A binder for this site on L-ectoine synthase, an enzyme from Gammaproteobacteria, has to satisfy two kinds of chemistry at once. Greasy side chains on the strands and a neighboring loop offer surface to bury, but they lie among lysines, acids and backbone groups that need polar partners once water is displaced.

The target sequence: MTLLLLSAAISAAPINLEQMVAPSDLDNIKVVPLTSNQDASQFLIYVKKSVPLHIHKEHSEMVYIVDGEGQMQLGDKTFTIKKGDFVKIDENTPHGVKVTSSQPLKVLSTQTPEYFGKDKHRVDNHE

The starting design, a 91-residue minibinder: MSESARRMREAAARLLVLAERAMESEEAKEELSDGLRREFLAMRERAERGEVDDPEGVQAFLRLMMELMVTLDEADLEEVPEEFREFRASL

The predicted pose of the binder on its target:
Amino acid sequence: MTLLLLSAAISAAPINLEQMVAPSDLDNIKVVPLTSNQDASQFLIYVKKSVPLHIHKEHSEMVYIVDGEGQMQLGDKTFTIKKGDFVKIDENTPHGVKVTSSQPLKVLSTQTPEYFGKDKHRVDNHE
Amino acid sequence: MSESARRMREAAARLLVLAERAMESEEAKEELSDGLRREFLAMRERAERGEVDDPEGVQAFLRLMMELMVTLDEADLEEVPEEFREFRASL
Repeated sequence: MTLLLLSAAISAAPINLEQMVAPSDLDNIKVVPLTSNQDASQFLIYVKKSVPLHIHKEHSEMVYIVDGEGQMQLGDKTFTIKKGDFVKIDENTPHGVKVTSSQPLKVLSTQTPEYFGKDKHRVDNHE
Repeated sequence: MSESARRMREAAARLLVLAERAMESEEAKEELSDGLRREFLAMRERAERGEVDDPEGVQAFLRLMMELMVTLDEADLEEVPEEFREFRASL
């Protein structure tokens, strides 16, 4: 009985994003859902190579760089992103990234409102 | 089996059918890792054994459906968000 109560408490324990590791078979992008409700979705995303340029028409996004480094395009600006950086991406703003670090880029992504896919619109049709 | 457990199993079954259809798309050939495919197959087997109505099973199922929706952005998943919201609301 006591162990059942501890199991419930463990399920509510914090998640240490720095200690999470990418899958060993990562090809480019792995999305790990963290939380989601009608107000927002949060994902931990690993990127090994790149994220193609795209927009979100119905979602705004905020990203925090947990690890790694890359070159980000945001609108018509290009800049380096690295561990500790926070970036706000408004609706209809083109954005993409090319990873420059040897380890994957690890990003905490928050989408508002709740994100179920279907709002990633490529600006460039190179697939 | 309770009425709520039956409804949950039925909703999970509907979501799995929709996801399996999406898994057959051309996008799935490019976007799904072997790992994610194995996770889906394992979850389908769990559902067939009636093992997705316990708390851990429900959380694993929700996470997998969410990952599939955001990974298969272009696939025909139009019904999945509504079914997902209904399943979550039934908990």

None of these binders was made or assayed, so every structure and outcome here is a computed prediction.

At the start, binder Met66 and Val70 in helix 3 covered a hydrophobic patch around the target's Phe43 and Phe116. Binder Met69, Pro81, Phe84 and Arg85 also leaned on Phe116, while Glu39 and Glu67 paired with the target's Lys30. Each design was built from the incumbent, the best so far, and compared with it.

## Design 1: position 47

The first substitution was alanine 47 to leucine, in helix 2, where the alanine had no steady target contact. The design ranked worse. Leucine made no contact either, but the pose shifted, and binder Ala75 lost its backbone hydrogen bond to the target's Lys118. The extra bulk may have disturbed the binder's own packing.

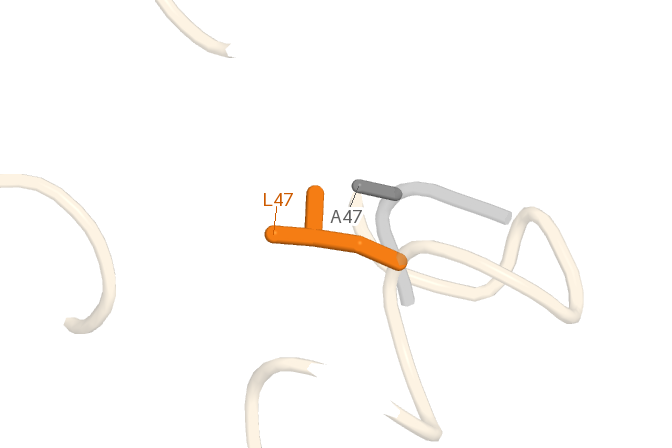
Alanine 47 to leucine, with the old side chain gray and the new one orange; target residues, blue in these close-ups, are too distant to appear. The close-ups each come from a single predicted structure, whose polar contacts are dashed; the text goes by what most predictions agree on, which may be fewer bonds.

## Design 2: positions 74 and 77

Glutamate 74 to leucine came with leucine 77 to histidine, both at loop positions that only grazed the target's Lys118. Predicted binding fell sharply, and no reliable pose emerged. Losing an acid near a lysine could have hurt, but the two effects could not be separated.

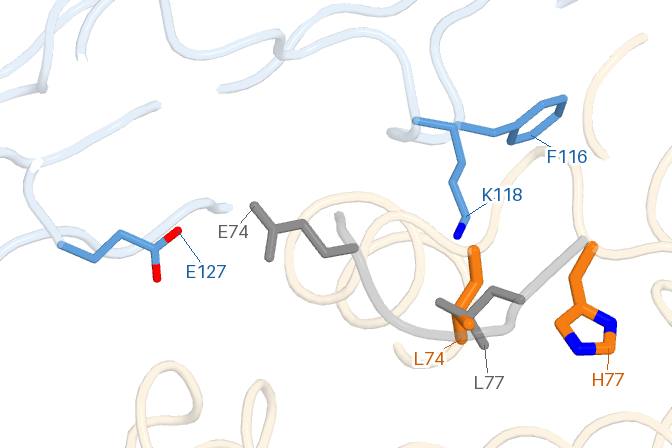
Glutamate 74 to leucine and leucine 77 to histidine, overlaid on the earlier pose by target Phe116, Lys118 and Glu127.

## Design 3: positions 40 and 63

Phenylalanine 40 to tyrosine, in helix 2, was paired with arginine 63 to serine, in helix 3. The phenylalanine had no lasting target contact, and the arginine just brushed the target's Pro33. This design ranked better and became the incumbent.

Neither new residue added a contact. Elsewhere, binder Arg38 gained a salt bridge with the target's Asp25, and binder Val70 came off Phe116. The benefit was probably indirect, and neither substitution could be credited alone.

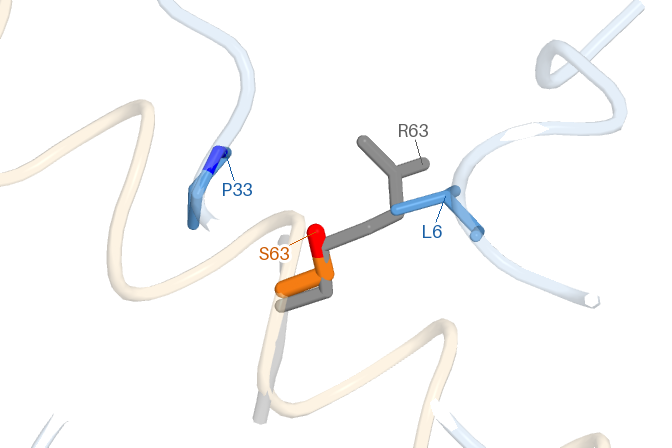
Arginine 63 to serine, with target Leu6 and Pro33.

## Design 4: position 67

Next came glutamate 67 to isoleucine. This helix 3 glutamate lay against the target's Lys30, Val31 and Pro33 and formed a salt bridge with the lysine. The design ranked far worse, with no dependable pose. Isoleucine offers hydrocarbon for packing but cannot balance a charge, which suggests that the acid mattered.

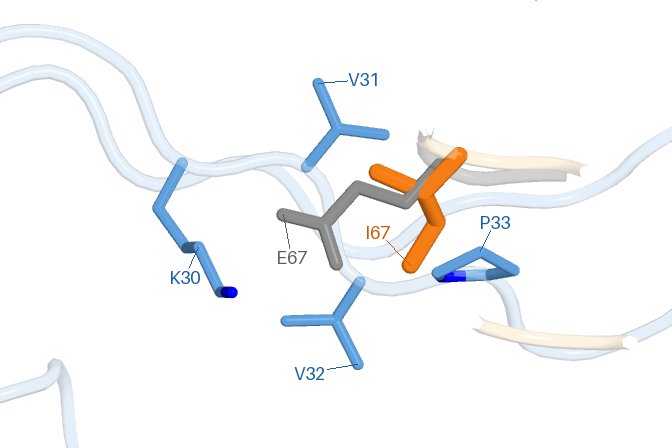
Glutamate 67 to isoleucine, overlaid on the earlier pose by target Lys30, Val31, Val32 and Pro33.

## Design 5: position 72

Leucine 72 to tryptophan altered a helix 3 residue in marginal contact with the target's Lys118. The substitution was predicted to diminish binding greatly, and the binder could not be placed with confidence. The large indole ring may not have fitted the space the leucine occupied.

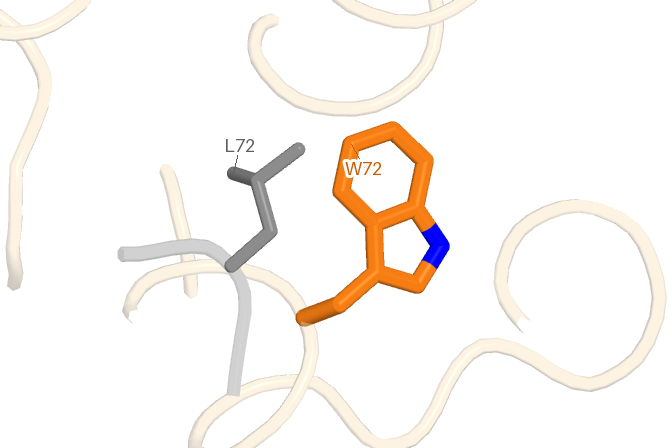
Leucine 72 to tryptophan, with no target residue in range.

## Design 6: position 75

Alanine 75 to histidine changed a loop residue whose backbone hydrogen-bonded to the target's Lys118. It ranked worse. The histidine barely reached the lysine, and the backbone bonds from both position 75 and binder Asp73 disappeared. A larger side chain probably changed how the loop lay.

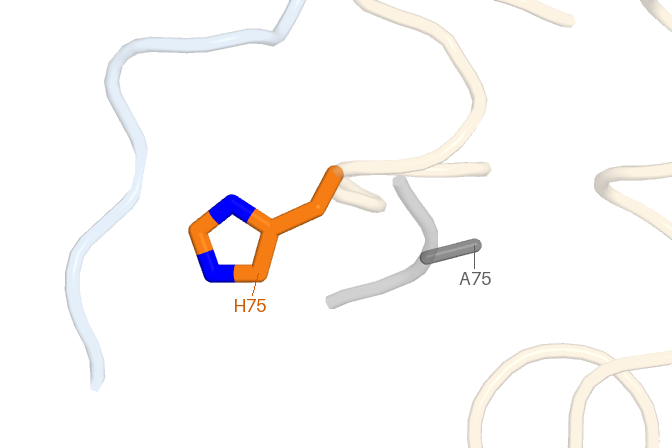
Alanine 75 to histidine, with the old binder overlaid on the new pose and no target residue in range.

## Design 7: positions 56 and 85

This design combined glutamate 56 to leucine, in helix 3, with arginine 85 to leucine, in helix 4. The glutamate had no stable target contact, while the arginine rested on the target's Phe116. The pair ranked far worse.

Leu85 still packed on Phe116 and Leu56 reached the target's Ile10, but binder Asp73 and Ala75 lost their backbone bonds to Lys118. The added greasy contact apparently did not make up for the loosened loop.

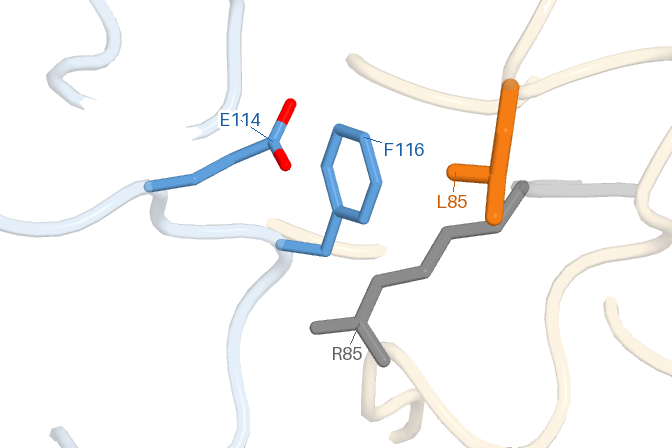
Arginine 85 to leucine, with target Glu114 and Phe116.

## Design 8: position 72

Leucine 72 to alanine trimmed the residue that skimmed the target's Lys118. Predicted binding diminished. The alanine had no steady contact, and the pose moved. Since both larger and smaller replacements had cost something, leucine may have been the right size to support the end of helix 3.

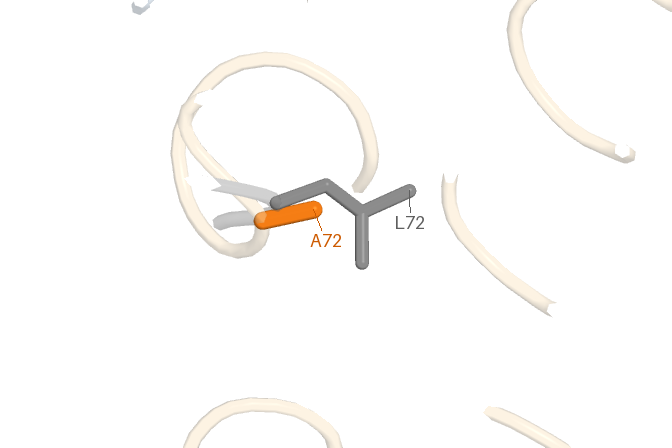
Leucine 72 to alanine, with no target residue in range.

## Design 9: position 39

Glutamate 39 to arginine reversed the charge of a helix 2 residue salt-bridged to the target's Lys30. The design ranked below the incumbent. Arginine now sat close to the lysine, making repulsion the likely cause, and binder Arg38 also lost its bridge to the target's Asp25.

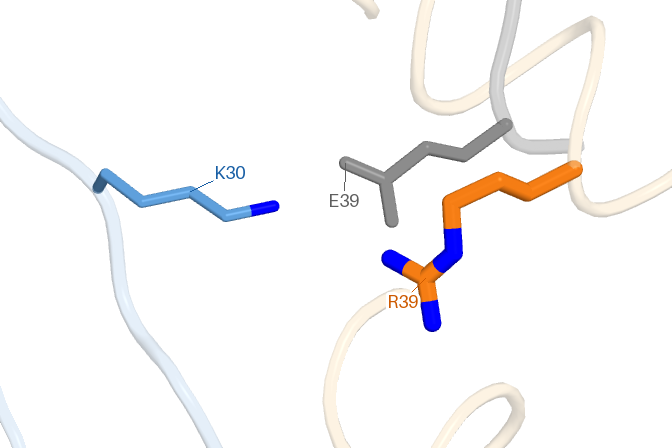
Glutamate 39 to arginine, with target Lys30.

## Design 10: positions 56 and 66

Glutamate 56 to asparagine accompanied methionine 66 to glutamine, both in helix 3. The glutamate had no regular partner, whereas the methionine packed against the target's Pro33, Ser36, Phe43 and Phe116. Together they were predicted to diminish binding.

Asn56 only grazed the target's Ile10. Gln66 kept Phe43 and hydrogen-bonded to the target's Ser36, Ser41 and Tyr115 backbone, but gave up Pro33 and Phe116. Burying an amide costs it its water, and the new bonds may not have repaid that, though the glutamine was never tried alone.

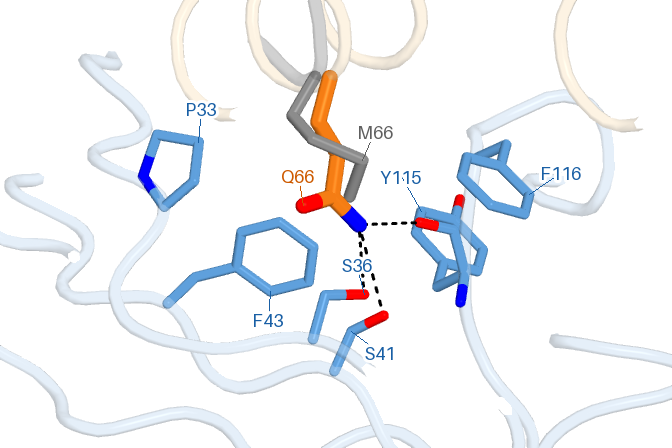
Methionine 66 to glutamine, with target Pro33, Ser36, Ser41, Phe43, Tyr115 and Phe116.

## Design 11: position 33

Serine 33 to histidine changed a helix 2 residue with no steady hold on the target. It was predicted to boost binding, and the design took over as incumbent.

The histidine hydrogen-bonded to the backbone of the target's Phe116 and packed against Phe116 and Lys118. The pose shifted, bringing binder Arg37 and Tyr40 onto Phe116 and binder Glu30 into a salt bridge with Lys118, while the bridges from binder Arg38 and Glu39 were lost. A ring able both to pack and to hydrogen-bond seems to have anchored helix 2 against the target loop.

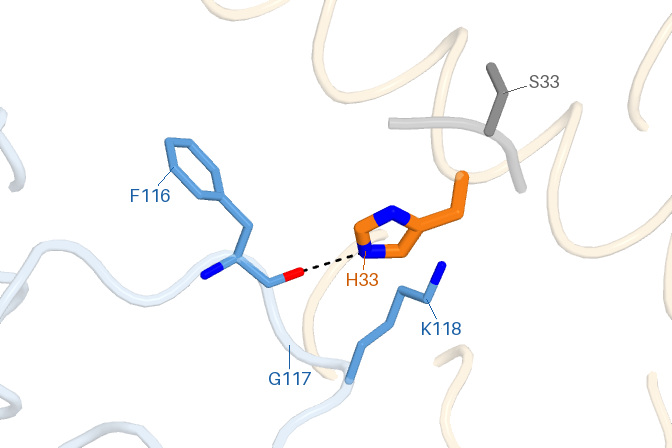
Serine 33 to histidine by target Phe116, Gly117 and Lys118, with the old binder overlaid on the new pose.

## Design 12: positions 37 and 71

Arginine 37 to lysine, in helix 2, was joined by threonine 71 to methionine, in helix 3. The arginine packed on the target's Phe116, and the threonine had no consistent contact. The result ranked far worse.

Met71 reached the target's Val31, but Lys37 lost touch, and in the shifted pose binder His33 left Phe116. Lysine may have been a poor stand-in for arginine's flat guanidinium group, or the methionine may have pulled the binder out of place.

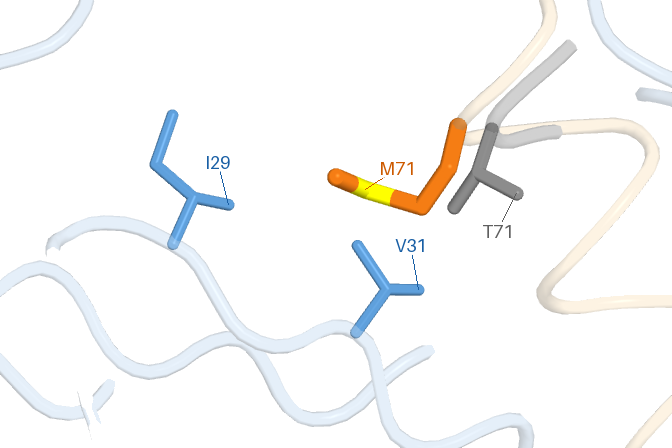
Threonine 71 to methionine, with target Ile29 and Val31.

## Design 13: position 47

Alanine 47 to leucine was tried on the current incumbent, where the alanine still sat clear of the target. Predicted binding dropped steeply. Leucine again made no steady contact, yet the binder adopted a different pose, consistent with an indirect effect on helix packing.

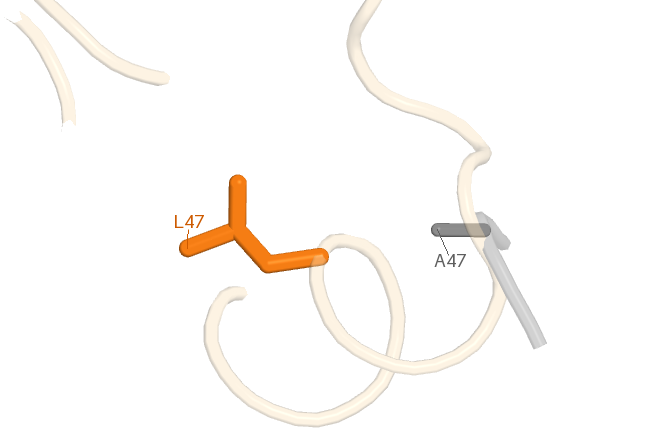
Alanine 47 to leucine, with the old binder overlaid on the new pose and no target residue in range.

## Design 14: position 70

Valine 70 to alanine shortened a helix 3 side chain touching the target's Val31, Phe43, Tyr115 and Gly117. The ranking was essentially unchanged, and the incumbent stayed. Alanine kept Phe43 and Tyr115, so a methyl group appeared to provide the packing that mattered here.

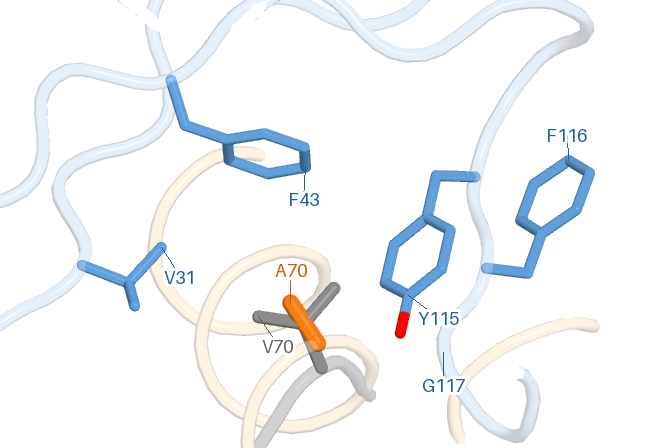
Valine 70 to alanine, with target Val31, Phe43, Tyr115, Phe116 and Gly117.

## Design 15: positions 33 and 41

Histidine 33 to tyrosine and leucine 41 to isoleucine both fell in helix 2. Both original residues packed on the target's Phe116, and the histidine also bonded to its backbone and touched Lys118. This design ranked worse.

Tyrosine reproduced the histidine's contacts, but isoleucine scarcely reached Phe116, and binder Arg44 lost its hydrogen bond to the target's Ser36 backbone. That points tentatively to the branched isoleucine, although the larger ring could have contributed.

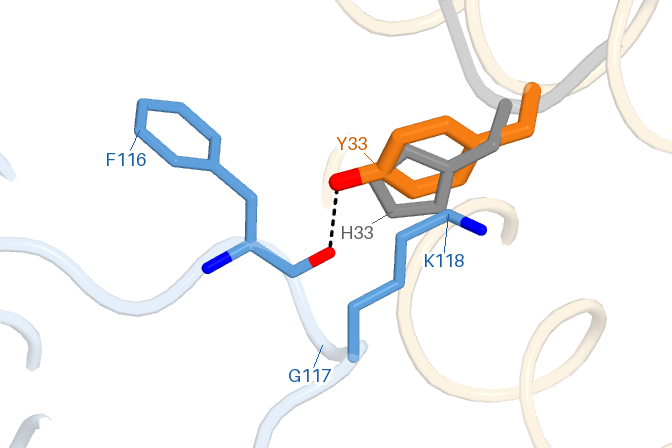
Histidine 33 to tyrosine, with target Phe116, Gly117 and Lys118.

## Design 16: positions 70 and 77

Valine 70 to alanine returned alongside leucine 77 to tyrosine. The valine sat on the target's hydrophobic patch, and the loop leucine now had no steady contact. The combination ranked far worse and gave no trustworthy pose. Because the alanine alone had been neutral, the tyrosine, by itself or in this pairing, was the likely cause.

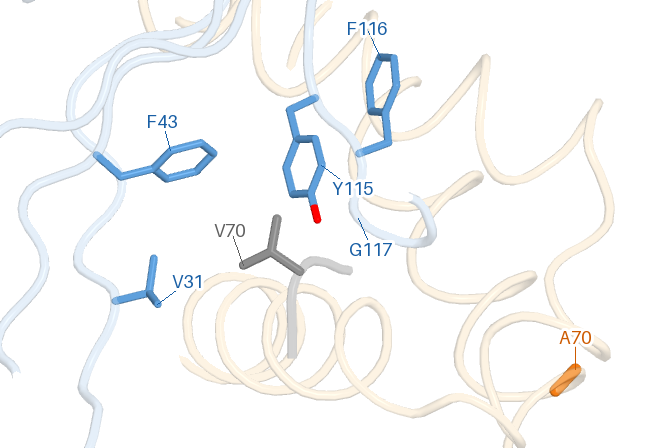
Valine 70 to alanine, overlaid on the earlier pose by target Val31, Phe43, Tyr115, Phe116 and Gly117.

## Design 17: position 83

Glutamate 83 to arginine reversed a charge in helix 4 that had no steady target partner. A large loss of binding was predicted. The arginine found no partner either, but the pose shifted: binder Pro81 and Phe84 moved onto the target's Phe116, His33 left it, and binder Glu30 lost Lys118. The contacts did not reveal what drove the shift.

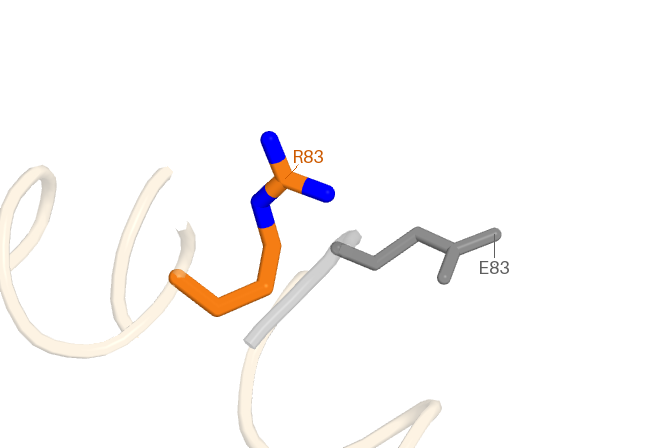
Glutamate 83 to arginine, with the old binder overlaid on the new pose and no target residue in range.

## What this target wants

The best design was design 11, carrying phenylalanine 40 to tyrosine, arginine 63 to serine and serine 33 to histidine. It ranked far better than the start, with a confidently predicted interface.

Its sequence: MSESARRMREAAARLLVLAERAMESEEAKEELHDGLRREYLAMRERAERGEVDDPEGVQAFLSLMMELMVTLDEADLEEVPEEFREFRASL

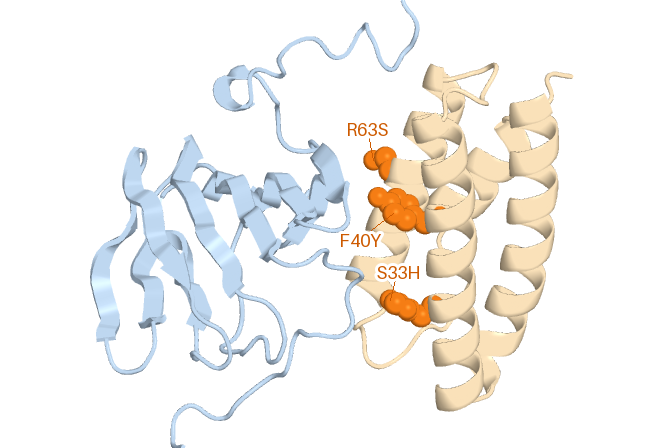
The final complex, with the target pale blue, the binder pale orange and the side chains changed from the start as orange spheres.

The predictions favor surrounding the target's Phe116, here with binder His33, Arg37, Tyr40, Leu41, Met66 and Met69. Position 33 appears to want a ring that can also hydrogen-bond to the target backbone. Over the target's Phe43, a flexible hydrophobic side chain seems to suit binder position 66, while position 70 can be valine or alanine.

Around that core, the predictions favor matched charges: binder Glu67 with the target's Lys30, binder Glu30 with Lys118, and binder Arg44 with Glu114. Binder Arg44 and Asp73 add hydrogen bonds to the target backbone at Ser36 and Lys118.

They disfavor removing the acid facing the target's Lys30 or putting a positive charge beside it. Even binder positions with little or no target contact call for care: avoid extra bulk at 47 and 75, resizing Leu72, reversing the charge at 83 and, less certainly, a ring at 77.